# A helical minibinder against a Mucilaginibacter DUF4294 protein

The starting design was a 64-residue minibinder with two helices, modelled against a DUF4294 domain-containing protein from Mucilaginibacter.

Target: MGKFFLIFIGIVFIAQTDKAQPNPKVWTPKYEVGLYNYLDSTSKSVMPDPVKRKKYVVFLVRRIKEGIPNGINSVSKDSLQSLHIRVEREYAIQEHNTGNADLVPFYEKWSPYTEKAFRQNYVAILGPKYPATVNKFCDCVIGKLKKIYPDSVLLPLPKDINKKVSKECLDVLQTP

Starting design: MSSSSSSSLSDEEKVIEALEFIHELMAFLRLLRRLAKKHGDNPEVRRMYRYLLRRYRRVKRMFQ

Modelled complex:
Amino acid sequence: MGKFFLIFIGIVFIAQTDKAQPNPKVWTPKYEVGLYNYLDSTSKSVMPDPVKRKKYVVFLVRRIKEGIPNGINSVSKDSLQSLHIRVEREYAIQEHNTGNADLVPFYEKWSPYTEKAFRQNYVAILGPKYPATVNKFCDCVIGKLKKIYPDSVLLPLPKDINKKVSKECLDVLQTP
Amino acid sequence: MSSSSSSSLSDEEKVIEALEFIHELMAFLRLLRRLAKKHGDNPEVRRMYRYLLRRYRRVKRMFQ
């Protein structure tokens, strides 16, 4: 379960808990502030610098509003998830195009190309020492990452997830 | 004394560091690919390149 899925679930949850009125269908200032505070709180561990985090969260709120102008209840859960992934990629592209080269975490969709990229890099770095087992190690890591990130993998991985998969697959690497 | 191995990093720690580097490199290469059409001398890109190059050299030595 990825941190961005929790952010997406939180957006849906906020919409559900804001049902005190019979028909709140559009963005209000109160709802917008609530979304901002939620996203600021949930992105703190990924983006601890408050200046960079504010810029990031402001962008997310704006683009989410633009993508669902009639409120969160106007679209399906799948549409919200797709929008969230798209907005994250747009932010990374924006920072890129304005000359900011700081690494911004982003989701990369699983595909044969993505899996090949993981394997090629693992083989290049670990293969000289572990030529007999590095491919089995790759299978182990990719398999565990797909359980954590079934649709799209976060790059770079959070440090705790990186440590977990490294530790869980180490025996595979060291056992010919 | 035949044992001269340094144990400053365990095998587990080396693998953790290698995978961190690989995942950062994959993220940077995706960013660099998009920058290549627009980018001249961007100091932030040069700083990141130098950082990744230093890290590559360290990681490569761990698995000689």

Binder helix 1 supplied most of the interface, stretching from target K167 and L170, across Y122 and F118, to H96. Helix 2 reached target L103 at one end and L126, K129 and Y130 at the other. All structures and effects described here come from prediction, not measurement, and real binding may differ. Each variant was made from, and compared with, the best design so far, called the working design. Swaps always refer to binder residues.

## The edge near target I93 and H96

M48->W was predicted to be neutral. The methionine had rested against target L103, whereas the tryptophan met R89 and I93, apparently exchanging one contact patch for another of similar value. It was not kept.

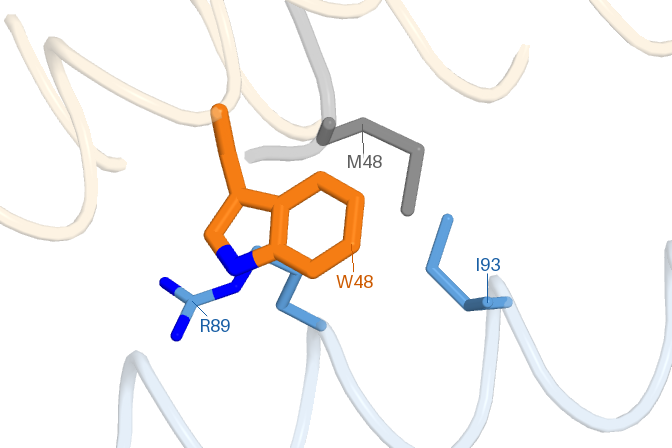
M48->W beside target R89 and I93, with the old side chain gray, the new one orange and target residues blue. Here and below, any dashes link polar atoms that lie close in one sampled model; the text follows the consensus of the predictions, so the two can differ.

With E12->D/L32->M/L35->I, predicted binding was weaker. The shorter D12 only grazed target K167 and L170, and I35 touched I93 in place of the leucine's contact and backbone hydrogen bond with H96. Position 32 stayed clear of the target. Either loss could have contributed, and the variant was dropped.

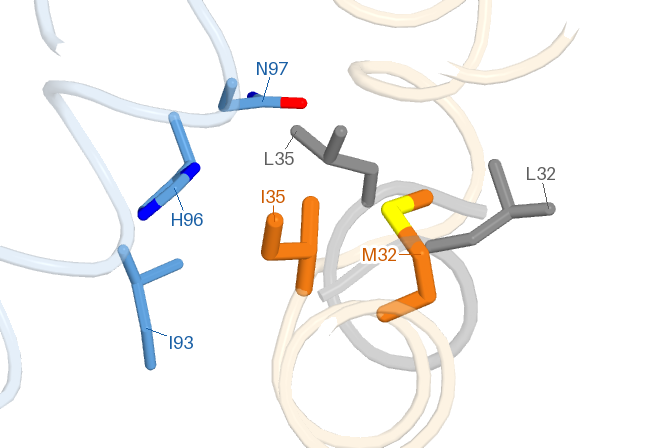
L35->I and L32->M, with target I93, H96 and N97.

F28->M was predicted to be beneficial. The phenylalanine had scarcely reached target L103, but the methionine lay against both H96 and L103, and the binder settled into a different position. A flexible hydrophobic chain may have fitted this edge better than a rigid ring. This became the working design.

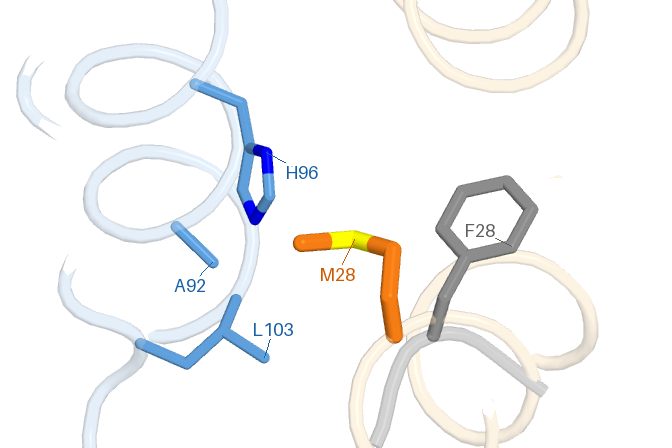
F28->M near target A92, H96 and L103.

## Helix 1 along the target's helices, loops and strands

E20->R left predicted binding about the same. The arginine preserved the backbone hydrogen bond to target N162 and leaned on K159, where added contact may have offset the repulsion between like charges. E20 was retained.

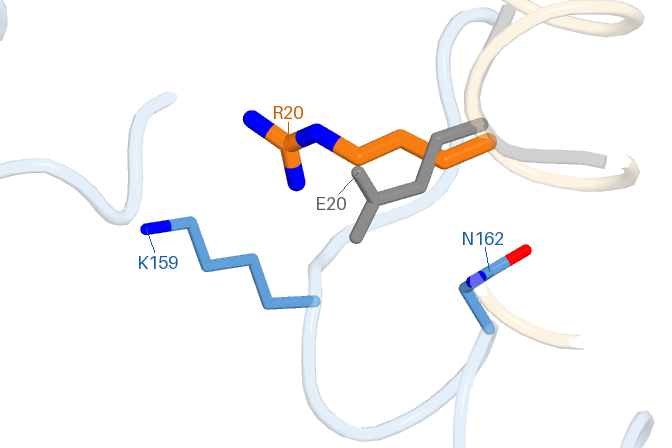
E20->R with target K159 and N162.

R30->L/L31->Y/R47->H was predicted to be strongly deleterious. L30 touched target E108 and Y113 but could not reproduce the arginine's salt bridge to E108. Y31 gained contact with target F106, and position 47 remained off the interface. The missing charge pair was a plausible cause, although no variant isolated it. These swaps were discarded.

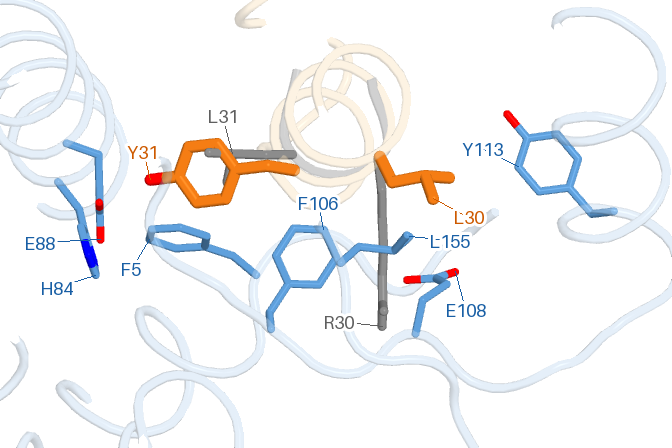
R30->L and L31->Y, with target residues including F106, E108 and Y113.

Predicted binding also weakened with E12->Q/A27->L/K38->R, which was set aside. Q12 stayed against target K167 and L170 without the salt bridge, and position 38 made no lasting contact. L27 added target L103, V104 and P156 to the alanine's partners, F106 and L155, while binder R30 lost F106. The larger residue may have crowded its neighbours despite touching more surface.

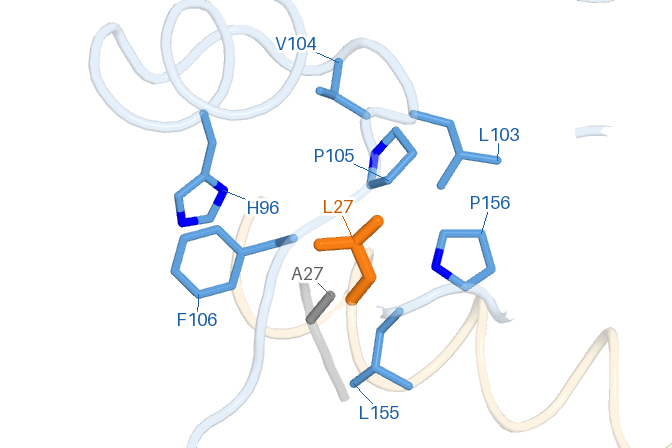
A27->L among target L103, V104, F106, L155 and P156.

V15->I/I16->E/M28->R was predicted to be harmless, though not helpful enough to keep. As the binder moved, position 15 exchanged target F137 and L170 for Y130 and L173. E16 held the backbone hydrogen bond to N162 but lost S166 and K167, and R28 gave up H96 and L103. The contacts did not explain why these losses were tolerated.

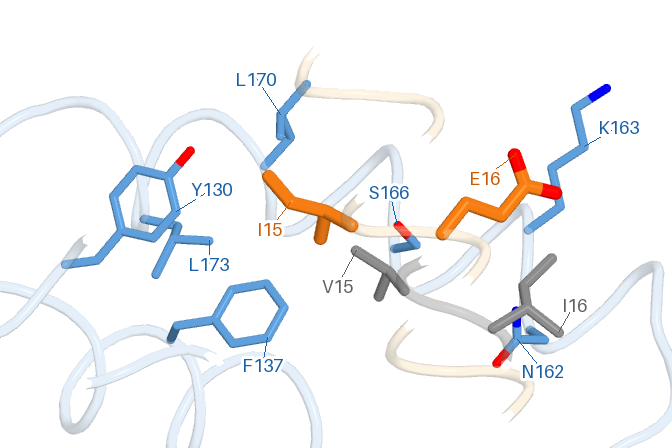
V15->I and I16->E, with target Y130, F137, N162, K163, L170 and L173.

For H23->S/R30->K/Y56->F, predicted binding was stronger. S23 gave up the histidine's contact with target F118 and its hydrogen bonds to Y122 and N162, and instead bonded to the backbone of L157. K30 preserved the E108 salt bridge, and F56 stayed on I125. Binder F21, A27 and R33 also gained contacts with target I125, P156 and Y113, respectively. The small serine may have let the helix seat more closely, but credit could not be divided among the swaps. All three entered the working design.

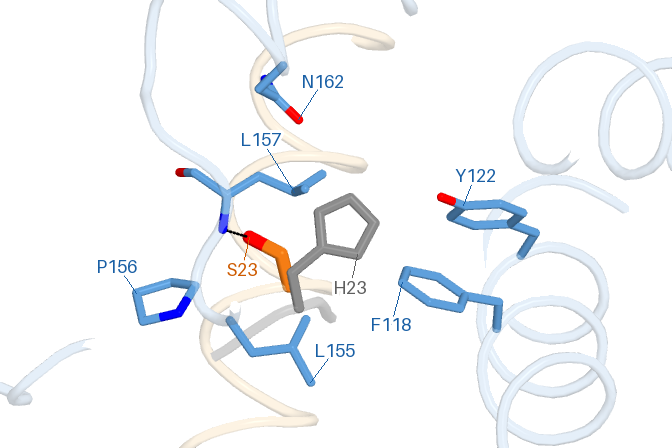
H23->S with target F118, Y122, P156, L157 and N162.

## The surface around target Y122 and I125

F63->E was predicted to be very harmful and was rejected. The phenylalanine had covered target I125, L126, K129 and Y130, with a backbone-to-backbone hydrogen bond to K129. With glutamate, the binder could no longer be placed reliably. A charged group was probably a poor substitute on this largely nonpolar patch, even with a lysine nearby.

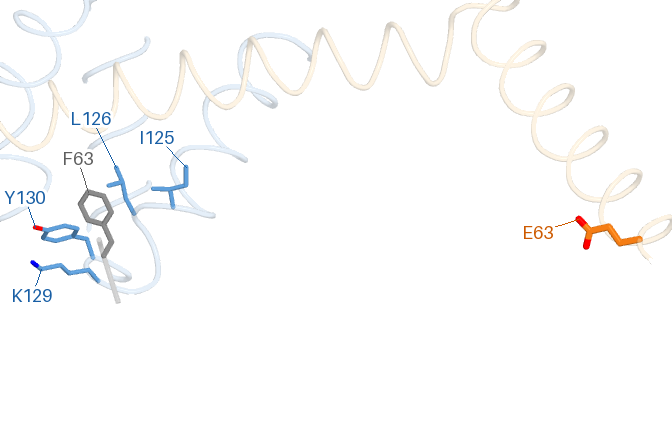
F63->E laid onto the earlier pose, with target I125, L126, K129 and Y130.

I22->F/L35->G/E44->Q made predicted binding far weaker and was not pursued. I22 had fitted against target N121, Y122 and I125, L35 against I93 and H96, and E44 against H96. The variant's placement was too uncertain to assign new contacts. The ring may have been too bulky, or the glycine may have loosened the helix.

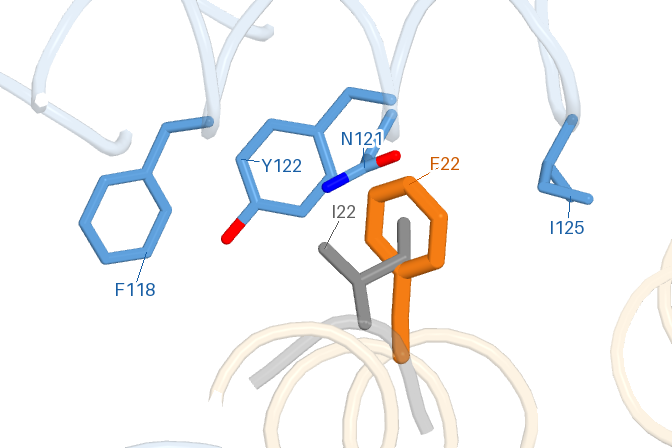
I22->F with target F118, N121, Y122 and I125.

L19->A/E44->R/F63->Y was likewise predicted to be strongly deleterious. A19 kept target Y122 and formed a backbone hydrogen bond to N162, but lost F137, V141 and S166. Y63 lost K129 and Y130, while R44 left H96 and only brushed N100 and A101. The binder shifted, and its I16 and E20 lost their hydrogen bonds to N162. Thinner hydrophobic packing offered a likely explanation, and the working design stood.

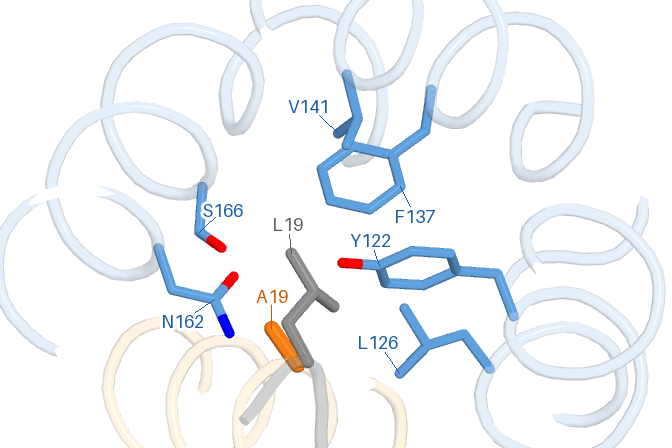
L19->A with target Y122, F137, V141, N162 and S166.

The predicted effect of E12->Q/I22->V/R34->P was neutral, so it was not adopted. Q12 again lacked the salt bridge to target K167, V22 held N121 and Y122 but not I125, and P34 no longer sat beside R89. Removing that like-charge pairing, together with new contacts from binder M28 and L31, may have balanced the losses. The result also suggested that E12->Q alone was unlikely to explain the earlier decline.

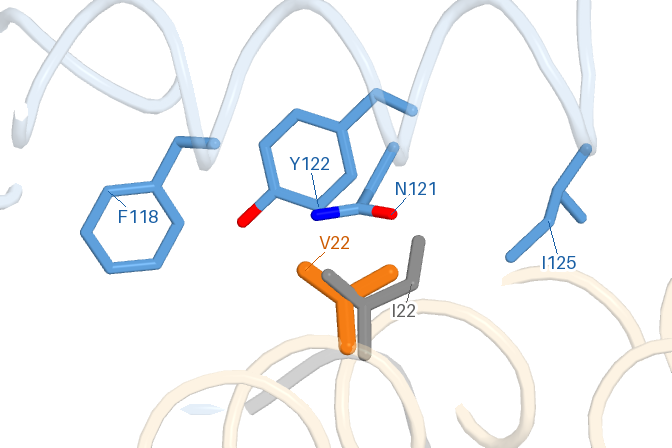
I22->V with target F118, N121, Y122 and I125.

## The rim and centre of the contact face

L35->Y was predicted to be harmless. The tyrosine kept target I93 and released H96, which binder M28 picked up, while binder L31 reached target F106. This rim seemed able to redistribute its contacts around a larger residue. The leucine stayed.

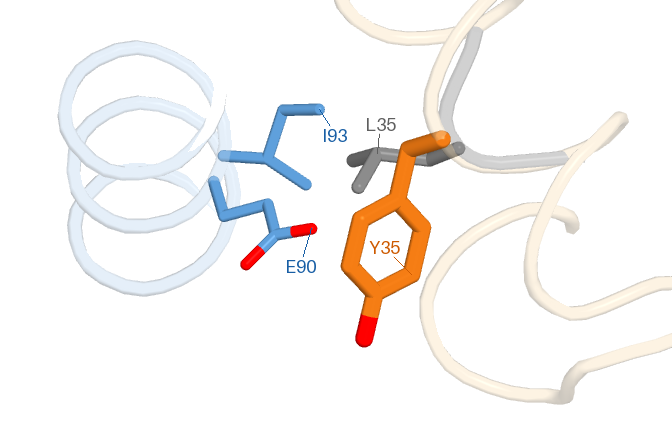
L35->Y beside target E90 and I93.

Predicted binding fell sharply with M48->Q/V59->A/F63->E, which was discarded. M48 had only skimmed target H96, but V59 and F63 had both covered I125. No dependable placement emerged. Since F63->E had done this alone, the other swaps could not be judged.

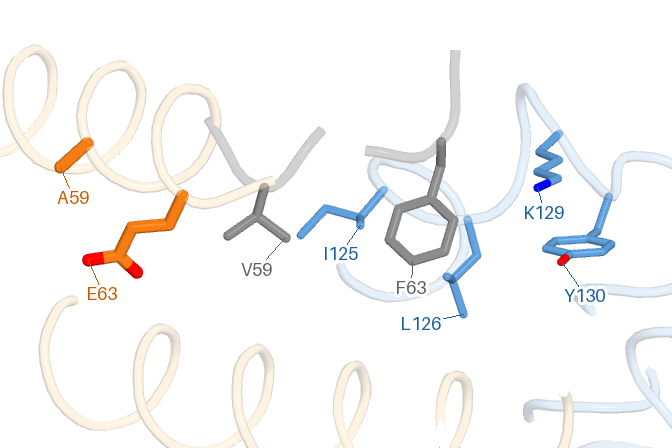
F63->E and V59->A laid onto the earlier pose, with target I125, L126, K129 and Y130.

E44->S made no appreciable difference to predicted binding and was not carried forward. The serine lost the glutamate's contact with target H96 and found no replacement, suggesting that this contact contributed little.

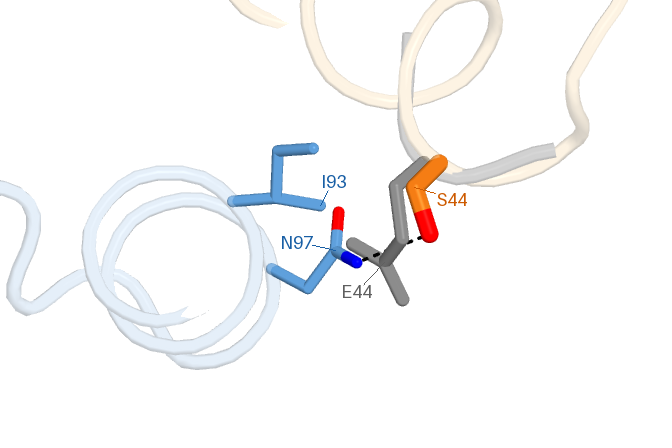
E44->S with target I93 and N97.

I22->M/A27->M/L31->R was predicted to be very harmful. M22 exchanged target I125 for F118, M27 kept the alanine's partners, and R31 lost the leucine's hold on A92 and I93. The binder moved, separating its V15 and L19 from target L170 and F137. Extra bulk at the centre may have displaced the helix, though the new charge could also have mattered. None of these swaps was kept.

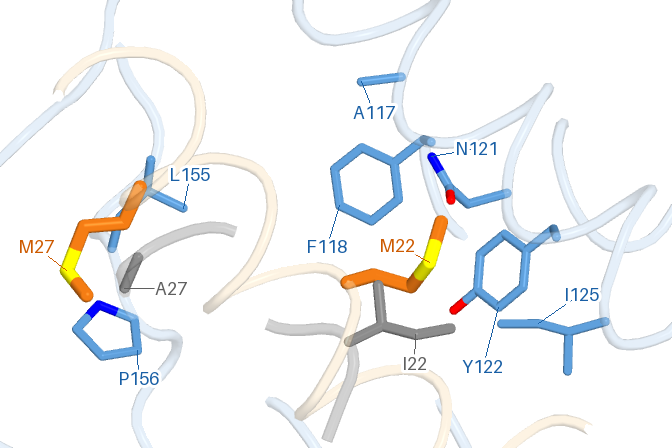
A27->M and I22->M, with target F118, N121, Y122, I125, L155 and P156.

## The interface as a whole

The best design combined F28->M with H23->S/R30->K/Y56->F. Its predicted binding was far stronger than that of the starting design, and its interface was modelled with confidence.

Final design: MSSSSSSSLSDEEKVIEALEFISELMAMLKLLRRLAKKHGDNPEVRRMYRYLLRRFRRVKRMFQ

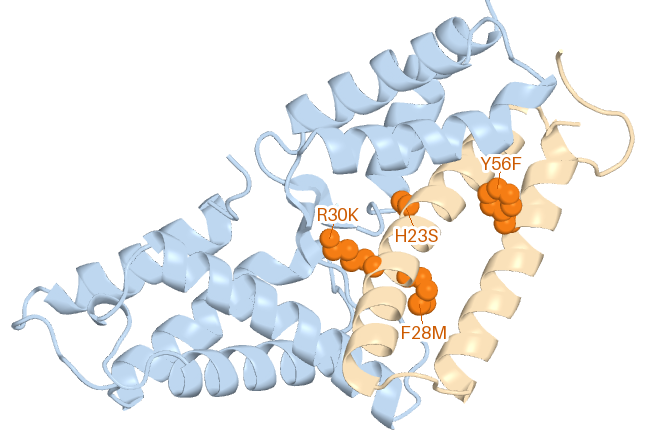
The final complex, with the target pale blue, the binder pale orange and side chains that differ from the start as orange spheres.

Against this target, the predictions favored a continuous hydrophobic face: binder V15 and L19 over target F137, I22 against Y122, and F21, F56, V59 and F63 around I125. The clearest requirement was at position 63, where phenylalanine suited the patch and glutamate should be avoided. Shrinking L19 also appeared risky.

Near the target's L155 to L157 segment, the predictions favored small side chains, with serine at binder position 23 bonding to the backbone and alanine at 27. They also favored methionine over phenylalanine at 28 and a positive charge at 30 facing target E108. Larger residues at 22 or 27, and replacements for L31, appeared only in poorer variants, though always alongside other swaps. Binder positions 20, 35, 44 and 48 each tolerated a single swap, and the salt bridges from E12 and E20 appeared dispensable.